The binder covers a patch of acyl carrier protein from Shimia thalassica that is built from helix and loop together. Exposed aromatic and aliphatic side chains give the patch a greasy character, and charged and polar groups sit around and among them. Acyl carrier proteins are best known for carrying growing acyl chains during fatty acid synthesis. The binder is a minibinder of 79 residues.

No measured affinities support anything said here about binding: the structures and the outcomes are all computed.

Target sequence: MIDQDVFLKMVEKHSRAEKVSLDDVLFGEGLDIGSMRFTEMIMDIEEEYDLDIDVSTLNASIKTVGQLLSHLKTIGL

Starting binder sequence: SNHEFYYKVAFAAVVFRDALRETGSEEKALRAMADALIELFGLKGATDSKKDELVELLRENRGSESFDEALREFIREVQ

Modelled complex:
């Protein structure tokens, strides 16, 4: 099971923000994470937790850091 | 939507990783990624020449901070 603090630090690693909260929007006006940095973050999570994240399940309803965490938990993280 | 861009690129990047693992060839992996992007963004106007251009865009920009802008510009040109 992923620790929330560990997950938040992984998001911080791939963003310009020094501090990330669950309410932050991932892209654009929020944290402004680029597509390749987002992809790197997903792959880092896969390696850290030995998971196979099915990226095809990611969809437009996932907008915030907290929504992403909730989604990852439903697929085994 | 605006968020769809990021998830489509993430999917295409996984296609790249899987193709690279399967073939051991960066060239084949880049072409697989380009093909995935063309399908995901509905770029029915992409000629073989435009596909080659996309492969080169990926080779040059995949690891840079300017990638999103470069890809969005390519999509706009083809649409």
């Amino acid at each position: 099971m992923i620790d929330q603090d560990v997950f938040l630090k992984m998001v911080e690693k791939h963003s310009r923000a020094e501090k990330v909260s669950l309410d932050d929007v991932l892209f654009g006006e929020g944290l402004d994470i680029g597509s390749m940095r987002f992809t790197e973050m997903i792959m880092d999570i896969e390696e850290e937790y030995d998971l196979d994240i099915d990226v095809s399940t990611l969809n437009a309803s996932i907008k915030t850091v907290g929504q992403l965490l909730s989604h990852l938990k439903t697929i085994g993280l | 939507s605006n968020h769809e861009f990021y998830y489509k690129v993430a999917f295409a990047a996984v296609v790249f990783r899987d193709a690279l693992r399967e073939t051991g060839s960066e060239e084949k992996a880049l072409r697989a990624m380009a093909d995935a992007l063309i399908e995901l963004f509905g770029l029915k106007g992409a000629t073989d020449s435009k596909k080659d251009e996309l492969v080169e865009l990926l080779r040059e920009n995949r690891g840079s901070e300017s990638f999103d802008e470069a890809l969005r510009e390519f999509i706009r040109e083809v649409q």

Helix 1 of the binder supplies most of the modelled contacts. Near its start, His3, Glu4, Tyr6 and Tyr7 meet target loop residues including Phe27, Leu58, Asn59, Ala60 and Ile62. Further along, Ala10, Phe11, Ala13, Val14 and Arg17 face target residues Phe38, Thr39, Met43, Glu46, Val55 and Ser56. A second, smaller contact comes from the loop before helix 4 and the start of that helix: Arg62 and Phe67 touch target Met36, Glu65 forms a salt bridge with target Arg37, and Asp68 hydrogen-bonds to target Ser35.

Each variant below changes the current lead, which at first is the starting design. Before reading on from a heading, try to guess the outcome.

## Variant 1: Val14→Phe

With the mutation Val14→Phe in helix 1, the design is a better predicted binder than the starting design, and it becomes the current lead. Val14 touches only Val55 of the target. Phe14 keeps that contact and adds Thr39, Ile42, Met43 and Glu46. A likely reason is size: the larger aromatic side chain covers more of this mostly nonpolar surface.

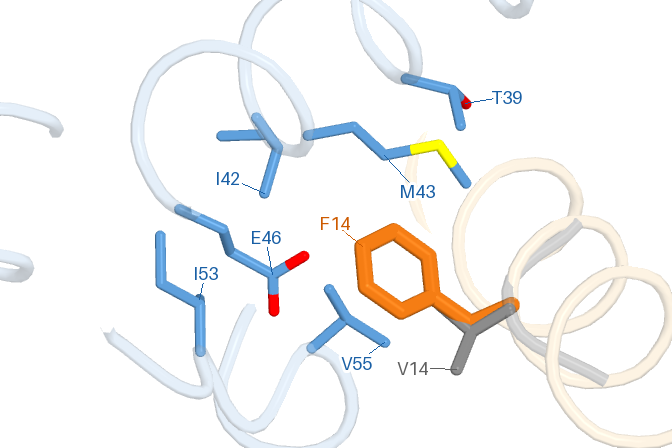
Close-up of Val14→Phe, with the old side chain in gray, the new one in orange and target residues, including Ile42, Met43 and Val55, in blue. Each close-up shows one of several predicted models, with close polar atoms joined by dashes; the discussion ignores those that don't recur across predictions.

## Variant 2: Tyr7→Phe

The mutation Tyr7→Phe, near the start of helix 1, is predicted to weaken binding, so the current lead stays. Tyr7 sits among target residues Phe27, Phe38, Leu58, Asn59 and Ile62, and its side chain hydrogen-bonds to the backbone of Ile62. Phe7 keeps all five neighbors but has no hydroxyl, so that hydrogen bond goes. Binder His3 picks up a hydrogen bond to the same backbone, yet the model still prefers Tyr7. The lost hydroxyl probably matters here, since the ring contacts are unchanged.

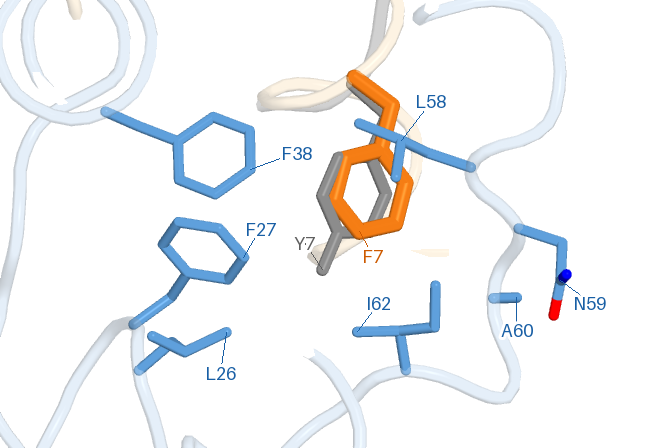
Close-up of Tyr7→Phe among target residues Phe27, Phe38, Leu58, Asn59 and Ile62.

## Variant 3: Phe14→Leu

Position 14 changes again, now by Phe14→Leu, and the result is a poorer predicted binder than the current lead, which keeps Phe14. Leu14 still meets target Met43 and Val55 but loses Thr39, Ile42 and Glu46. Leucine is nonpolar too, so the likely shortfall is in size and aromatic surface rather than polarity.

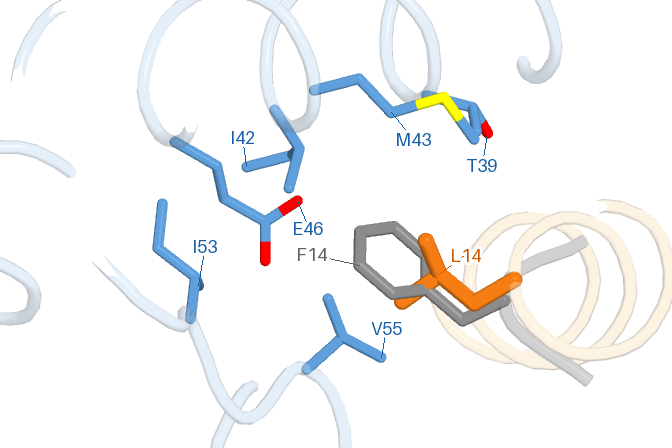
Close-up of Phe14→Leu beside target residues Thr39, Ile42, Met43, Glu46 and Val55.

## Variant 4: Ala10→Asp

The mutation Ala10→Asp, in the middle of the helix 1 contact surface, makes the design far less likely to bind, by the model. The current lead is unchanged. Ala10 is a small side chain resting against target Phe38. With Asp10 the model no longer settles on a reliable placement, so there are no new contacts to compare. A plausible reason is that a negative charge is poorly suited to a spot facing an aromatic ring.

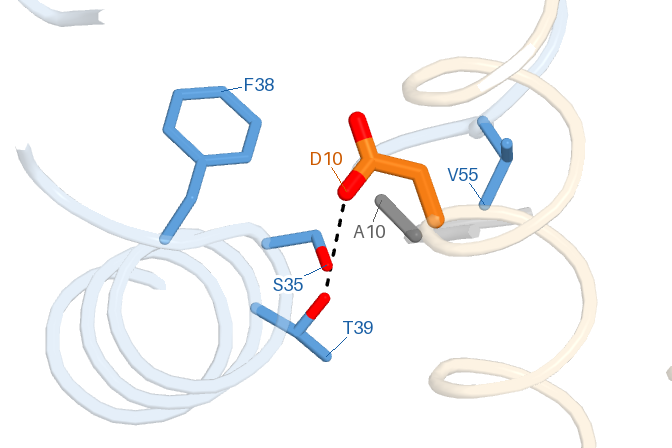
Close-up of Ala10→Asp, with target residues Ser35, Phe38, Thr39 and Val55 drawn.

## Variant 5: His3→Pro

His3→Pro, close to the start of helix 1, is predicted to strengthen binding, and the design carrying it becomes the current lead. His3 touches target Phe27 and Lys63. Pro3 keeps Phe27 and, in this model, exchanges Lys63 for Ala60. The number of neighbors does not grow, so contacts alone do not account for the gain. One possibility is that a compact, nonpolar, uncharged side chain suits this place beside a lysine better than a polar histidine does.

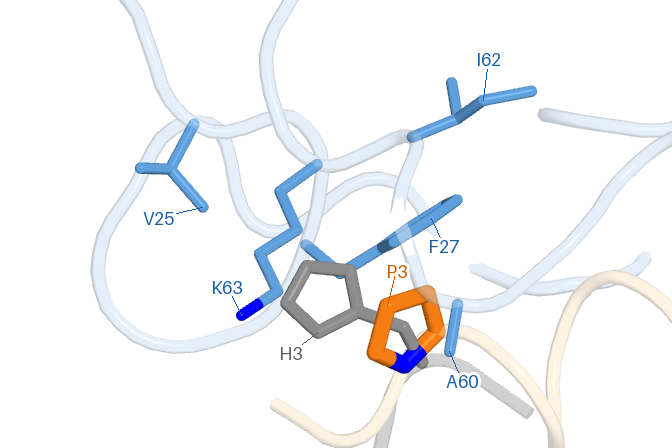
Close-up of His3→Pro near target residues Phe27, Ala60 and Lys63.

## Variant 6: Ser25→Asp

The mutation Ser25→Asp lies in a binder loop away from the target, and the model rates the design about as likely to bind as before. The current lead stays. Neither Ser25 nor Asp25 has a lasting contact with the target. Elsewhere, binder Glu65 gains a salt bridge with target Arg16, but this brings no visible benefit in the prediction.

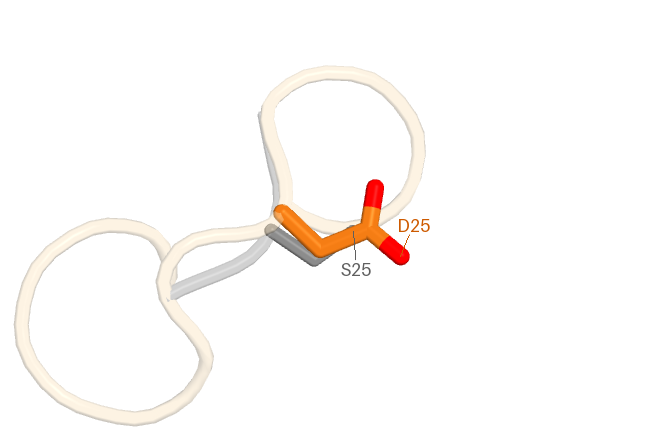
Close-up of Ser25→Asp, where no target residue is close enough to be drawn.

## Variant 7: Phe14→Tyr

With Phe14→Tyr, predicted binding is essentially unchanged, and the current lead keeps Phe14. Tyr14 still meets target Thr39, Met43, Glu46 and Val55, loses Ile42, and adds a hydrogen bond to Glu46. The new polar contact and the lost nonpolar one may roughly offset each other. Both aromatic residues appear to serve at this position, whereas leucine does less well than phenylalanine.

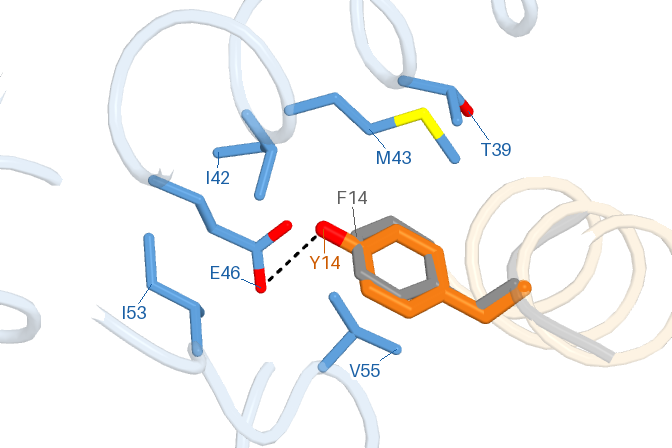
Close-up of Phe14→Tyr beside target residues Thr39, Ile42, Met43, Glu46 and Val55.

## Variant 8: Met33→Phe

Met33→Phe, in helix 2 of the binder, gives a better predicted binder, which becomes the current lead. Met33 has no steady contact with the target, and Phe33 only grazes target Met36. Around it, binder Ala13 gains contact with Met36 while binder Arg62 loses it. These small exchanges do not clearly explain the improvement. The larger aromatic side chain may act mainly within the binder, but the contacts cannot confirm that.

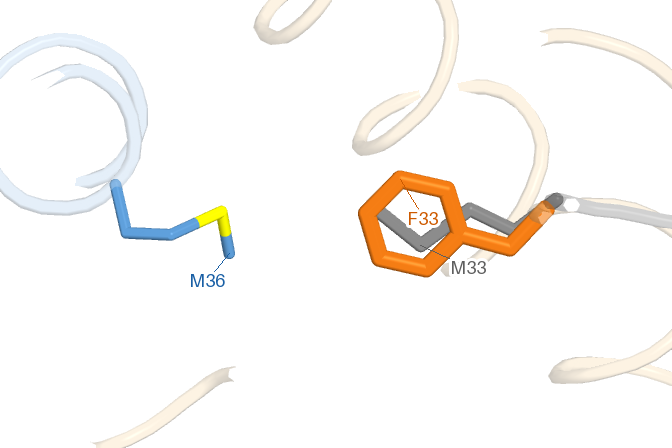
Close-up of Met33→Phe, with target residue Met36 drawn.

## Variant 9: Tyr7→Trp

The mutation Tyr7→Trp makes a much poorer predicted binder, and the current lead keeps Tyr7. Trp7 still touches target Phe38, Leu58, Asn59 and Ile62, but it loses Phe27, and its hydrogen bond moves from the backbone of Ile62 to that of Asn59. Other contacts shift as well. Binder Ser1 loses a backbone hydrogen bond to target Glu29, Glu4 loses Ala60, and Ala10 loses Phe38, while Arg21 gains a salt bridge with target Glu47. Tryptophan is probably too bulky for this site, which would fit so many neighbors being disturbed.

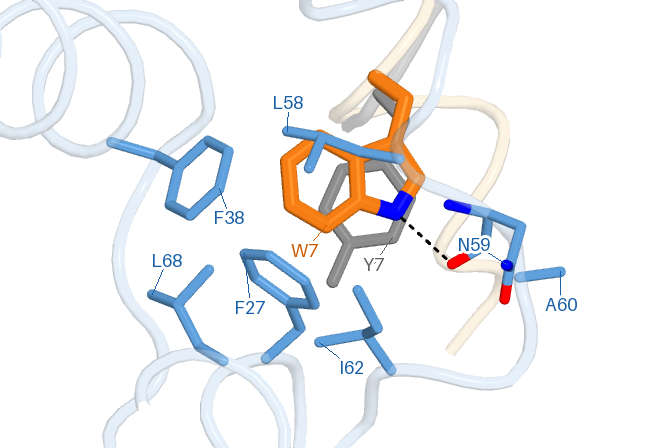
Close-up of Tyr7→Trp near target residues Phe27, Phe38, Leu58, Asn59 and Ile62.

## Variant 10: Tyr7→Val

At the same position, Tyr7→Val is predicted to weaken binding greatly, so the current lead carries on. Of the five target residues around Tyr7, Val7 keeps only Leu58. The hydrogen bond to the backbone of Ile62 is gone, as is the one from the backbone of binder Ser1 to target Glu29. Valine is much smaller than tyrosine and has no hydroxyl, so it likely leaves the site underfilled as well as short of a polar partner.

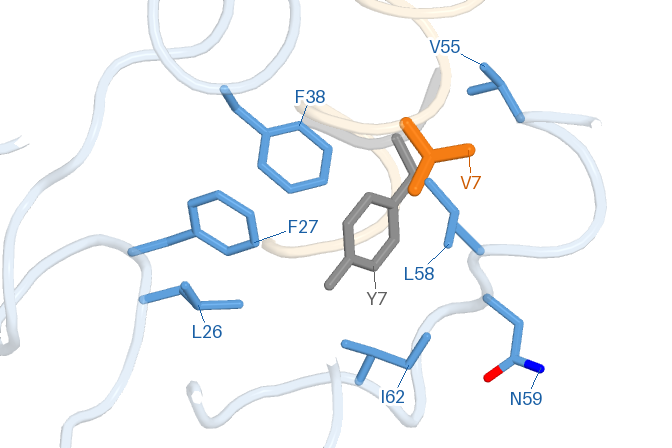
Close-up of Tyr7→Val, with target residues Phe27, Phe38, Leu58, Asn59 and Ile62 among those drawn.

## Variant 11: Ala10→Ser

Ala10→Ser leaves the prediction about where it was, and the current lead retains Ala10. Ser10 still rests against target Phe38 and gains a hydrogen bond to target Thr39. That extra bond earns no clear advantage. Set beside the aspartate variant, this suggests that a small, uncharged polar group is tolerated here where a charged one is not.

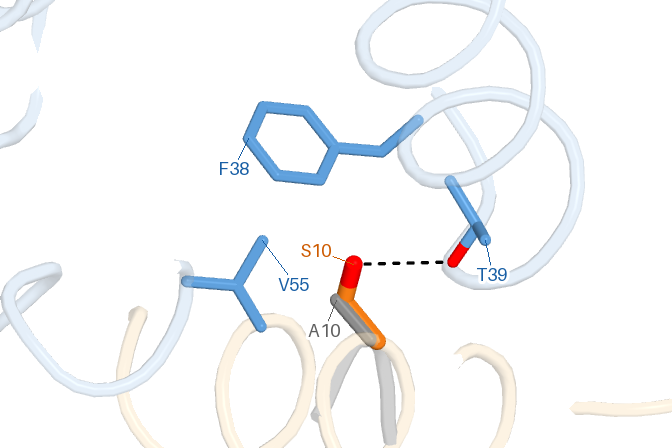
Close-up of Ala10→Ser facing target residues Phe38, Thr39 and Val55.

## Variant 12: Glu65→Asp

The mutation Glu65→Asp, in the loop before helix 4, produces no real change in predicted binding; the current lead stays in place. Glu65 forms a salt bridge with target Arg37. Asp65 keeps it and adds one with target Arg16. Both residues are negatively charged, which probably explains why either is accepted beside the arginines. The second salt bridge adds nothing that the prediction registers.

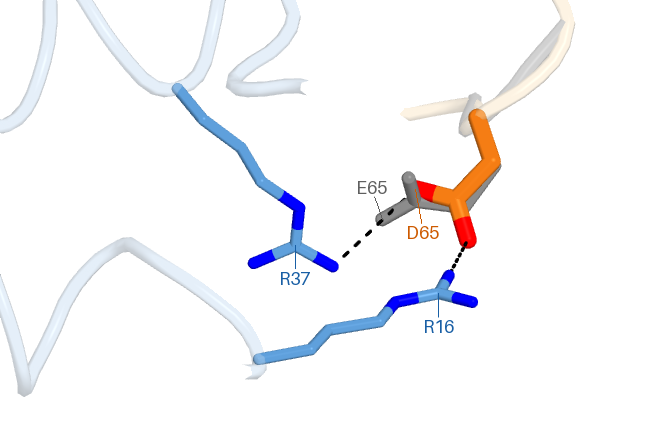
Close-up of Glu65→Asp with target residues Arg16 and Arg37.

## Variant 13: Glu4→Ala

Glu4→Ala, in the first part of helix 1, is a match for the current lead in predicted binding, and it is not carried forward. Glu4 rests against target Ala60, while Ala4 has only a slight contact there. The larger side chain therefore seems to contribute little at this position.

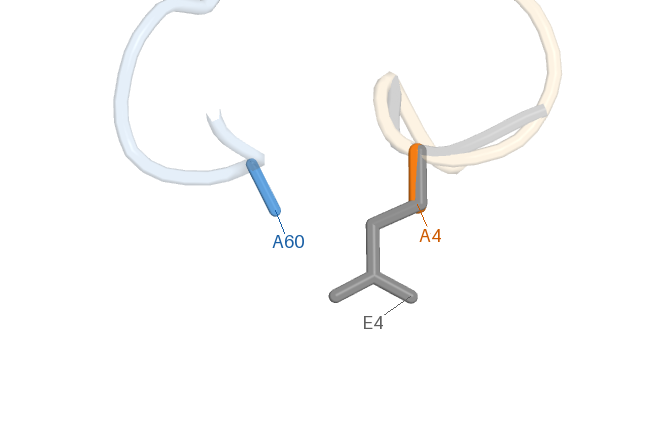
Close-up of Glu4→Ala beside target residue Ala60.

## Variant 14: Pro3→Trp

With Pro3→Trp, the design is far less likely to bind, by the model, and the current lead keeps Pro3. In that lead, Pro3 touches target Phe27, Ala60 and Lys63. Trp3 holds all three and adds Val25, so more contact at the site does not mean a better prediction. Meanwhile, the backbone hydrogen bond from binder Ser1 to target Glu29 and the contact of binder Glu4 with Ala60 both disappear. The bulk of tryptophan may be what disturbs this end of the helix.

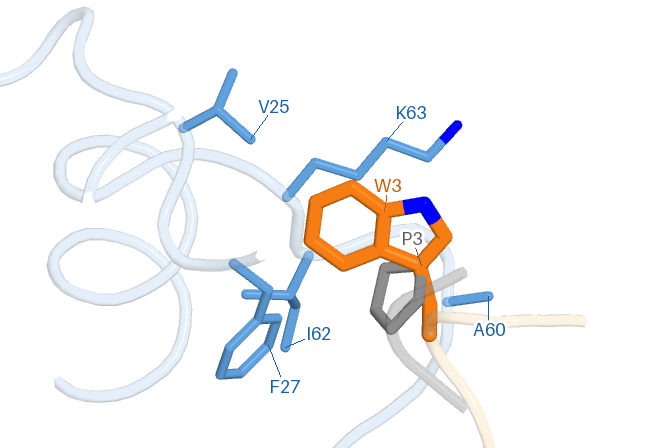
Close-up of Pro3→Trp near target residues Val25, Phe27, Ala60 and Lys63.

## Variant 15: Pro3→Lys

Pro3→Lys is likewise a far poorer predicted binder, and the current lead is retained. Lys3 keeps target Ala60, loses Phe27, and places its positive charge close to that of target Lys63. Binder Ser1 again loses its backbone hydrogen bond to Glu29, and binder Tyr7 loses contact with Ile62. Repulsion between the two like charges is a reasonable explanation.

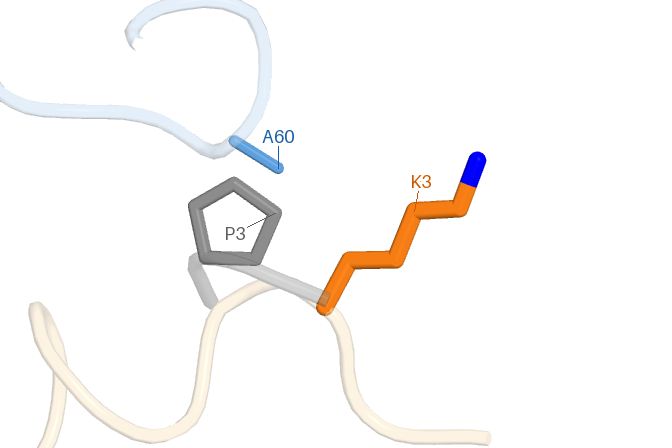
Close-up of Pro3→Lys, with the old binder laid onto the new pose and target residue Ala60 drawn.

## Variant 16: Ser1→Ala

The mutation Ser1→Ala, at the very first residue, makes no appreciable difference to predicted binding, so the current lead stands. Ser1 touches target Phe27, and its backbone hydrogen-bonds to target Glu29. Ala1 does both as well. Because that hydrogen bond comes from the backbone, it does not need the serine side chain, which fits the flat outcome.

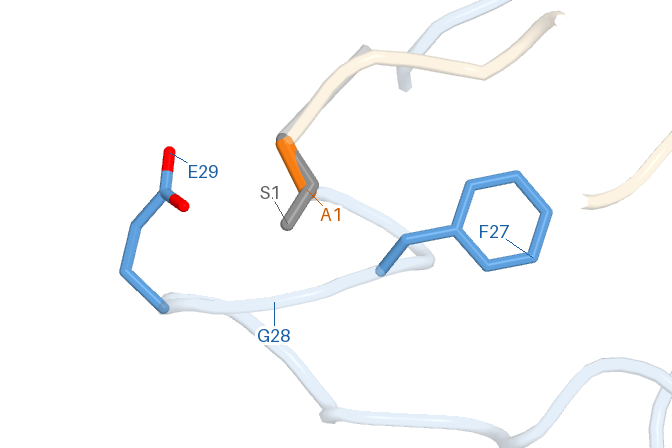
Close-up of Ser1→Ala near target residues Phe27, Gly28 and Glu29.

## Variant 17: Asp68→Asn

Asp68→Asn, at the start of helix 4, is predicted to weaken binding by a wide margin. The current lead holds on to Asp68. The side chain of Asp68 hydrogen-bonds both to target Ser35 itself and to its backbone, and also rests against that residue. Asn68 keeps only the hydrogen bond to Ser35, and binder Ser1 loses its backbone hydrogen bond to Glu29. Asparagine is close to aspartate in size but carries no charge, so the negative charge probably matters here.

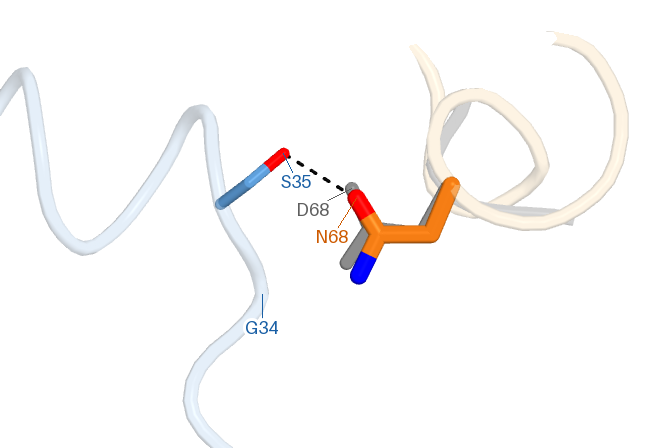
Close-up of Asp68→Asn with target residues Gly34 and Ser35.

## Variant 18: Pro3→Leu

Returning to position 3, Pro3→Leu yields a poorer predicted binder, though the drop is smaller than with tryptophan or lysine. The current lead remains. Leu3 touches the same target residues as Pro3: Phe27, Ala60 and Lys63. The differences lie nearby, where binder Ser1 loses its backbone hydrogen bond to Glu29 and binder Glu4 loses Ala60. Direct contacts at position 3 therefore do not explain the result; leucine's greater bulk is one possible cause.

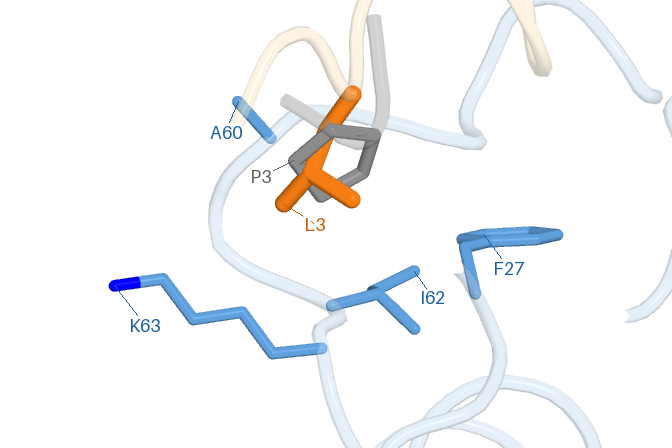
Close-up of Pro3→Leu near target residues Phe27, Ala60, Ile62 and Lys63.

## Variant 19: Phe11→Leu

The mutation Phe11→Leu, on helix 1, leaves predicted binding much as it was, and it is not adopted. Both Phe11 and Leu11 touch target Val55 and Ser56. An aromatic ring does not appear to be required at this position; a sizeable nonpolar side chain seems to be enough.

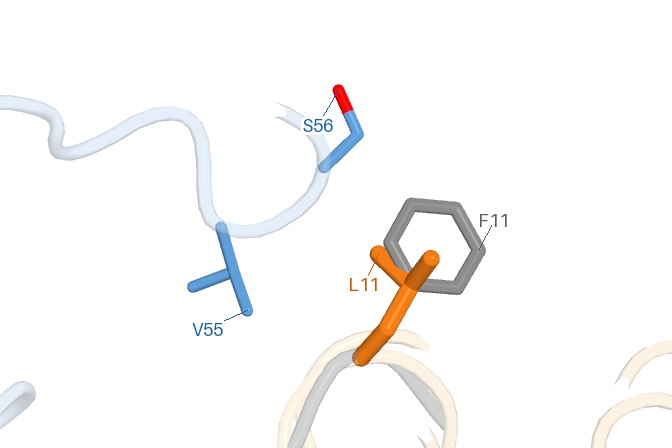
Close-up of Phe11→Leu with target residues Val55 and Ser56.

## The final design

The best design overall is the current lead as it now stands, carrying Val14→Phe, His3→Pro and Met33→Phe. It is a far better predicted binder than the starting design.

Final binder sequence: SNPEFYYKVAFAAFVFRDALRETGSEEKALRAFADALIELFGLKGATDSKKDELVELLRENRGSESFDEALREFIREVQ

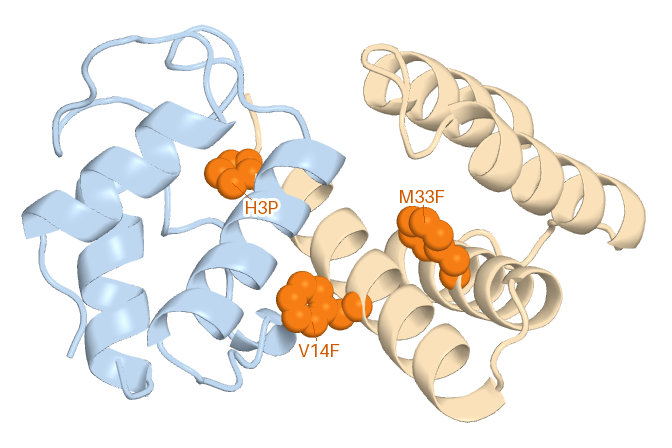
The whole final complex, with the target in pale blue, the binder in pale orange and the side chains that differ from the start shown as orange spheres.

## What this target wants from a binder

The predictions favor a helix that lays nonpolar side chains along the target's groove of helix and loop residues, with a few well-placed polar groups. Position 14 calls for an aromatic side chain: phenylalanine and tyrosine do about equally well against Thr39, Met43, Glu46 and Val55, while valine and leucine fall short of phenylalanine. Position 7 favors tyrosine, which fills its site and hydrogen-bonds to the backbone of Ile62. Phenylalanine, tryptophan and valine all do worse there.

Position 3, beside Phe27, Ala60 and Lys63, favors compact, uncharged proline over histidine, leucine, tryptophan and lysine. Avoid bulk and positive charge here, although the contacts only partly explain the ranking. Position 10 should stay small and uncharged against Phe38, since alanine and serine serve equally but aspartate does not. At position 68, aspartate is strongly preferred to asparagine for meeting Ser35, and at 65 either acidic residue suits Arg37.

Other positions leave more freedom. Alanine is accepted at positions 1 and 4, and leucine at 11. Phenylalanine at position 33 helps for reasons the contacts leave open. The loss of Ser1's backbone hydrogen bond to Glu29 accompanies several of the weaker variants, but always alongside other changes, so its own share is unknown.

The broader lesson is that adding contacts is not enough. Extra hydrogen bonds or salt bridges at positions 10, 14 and 65 bring no predicted gain, and tryptophan at position 3 touches more of the target yet does far worse. The predictions favor side chains whose size and charge match the site over those that simply reach more of it.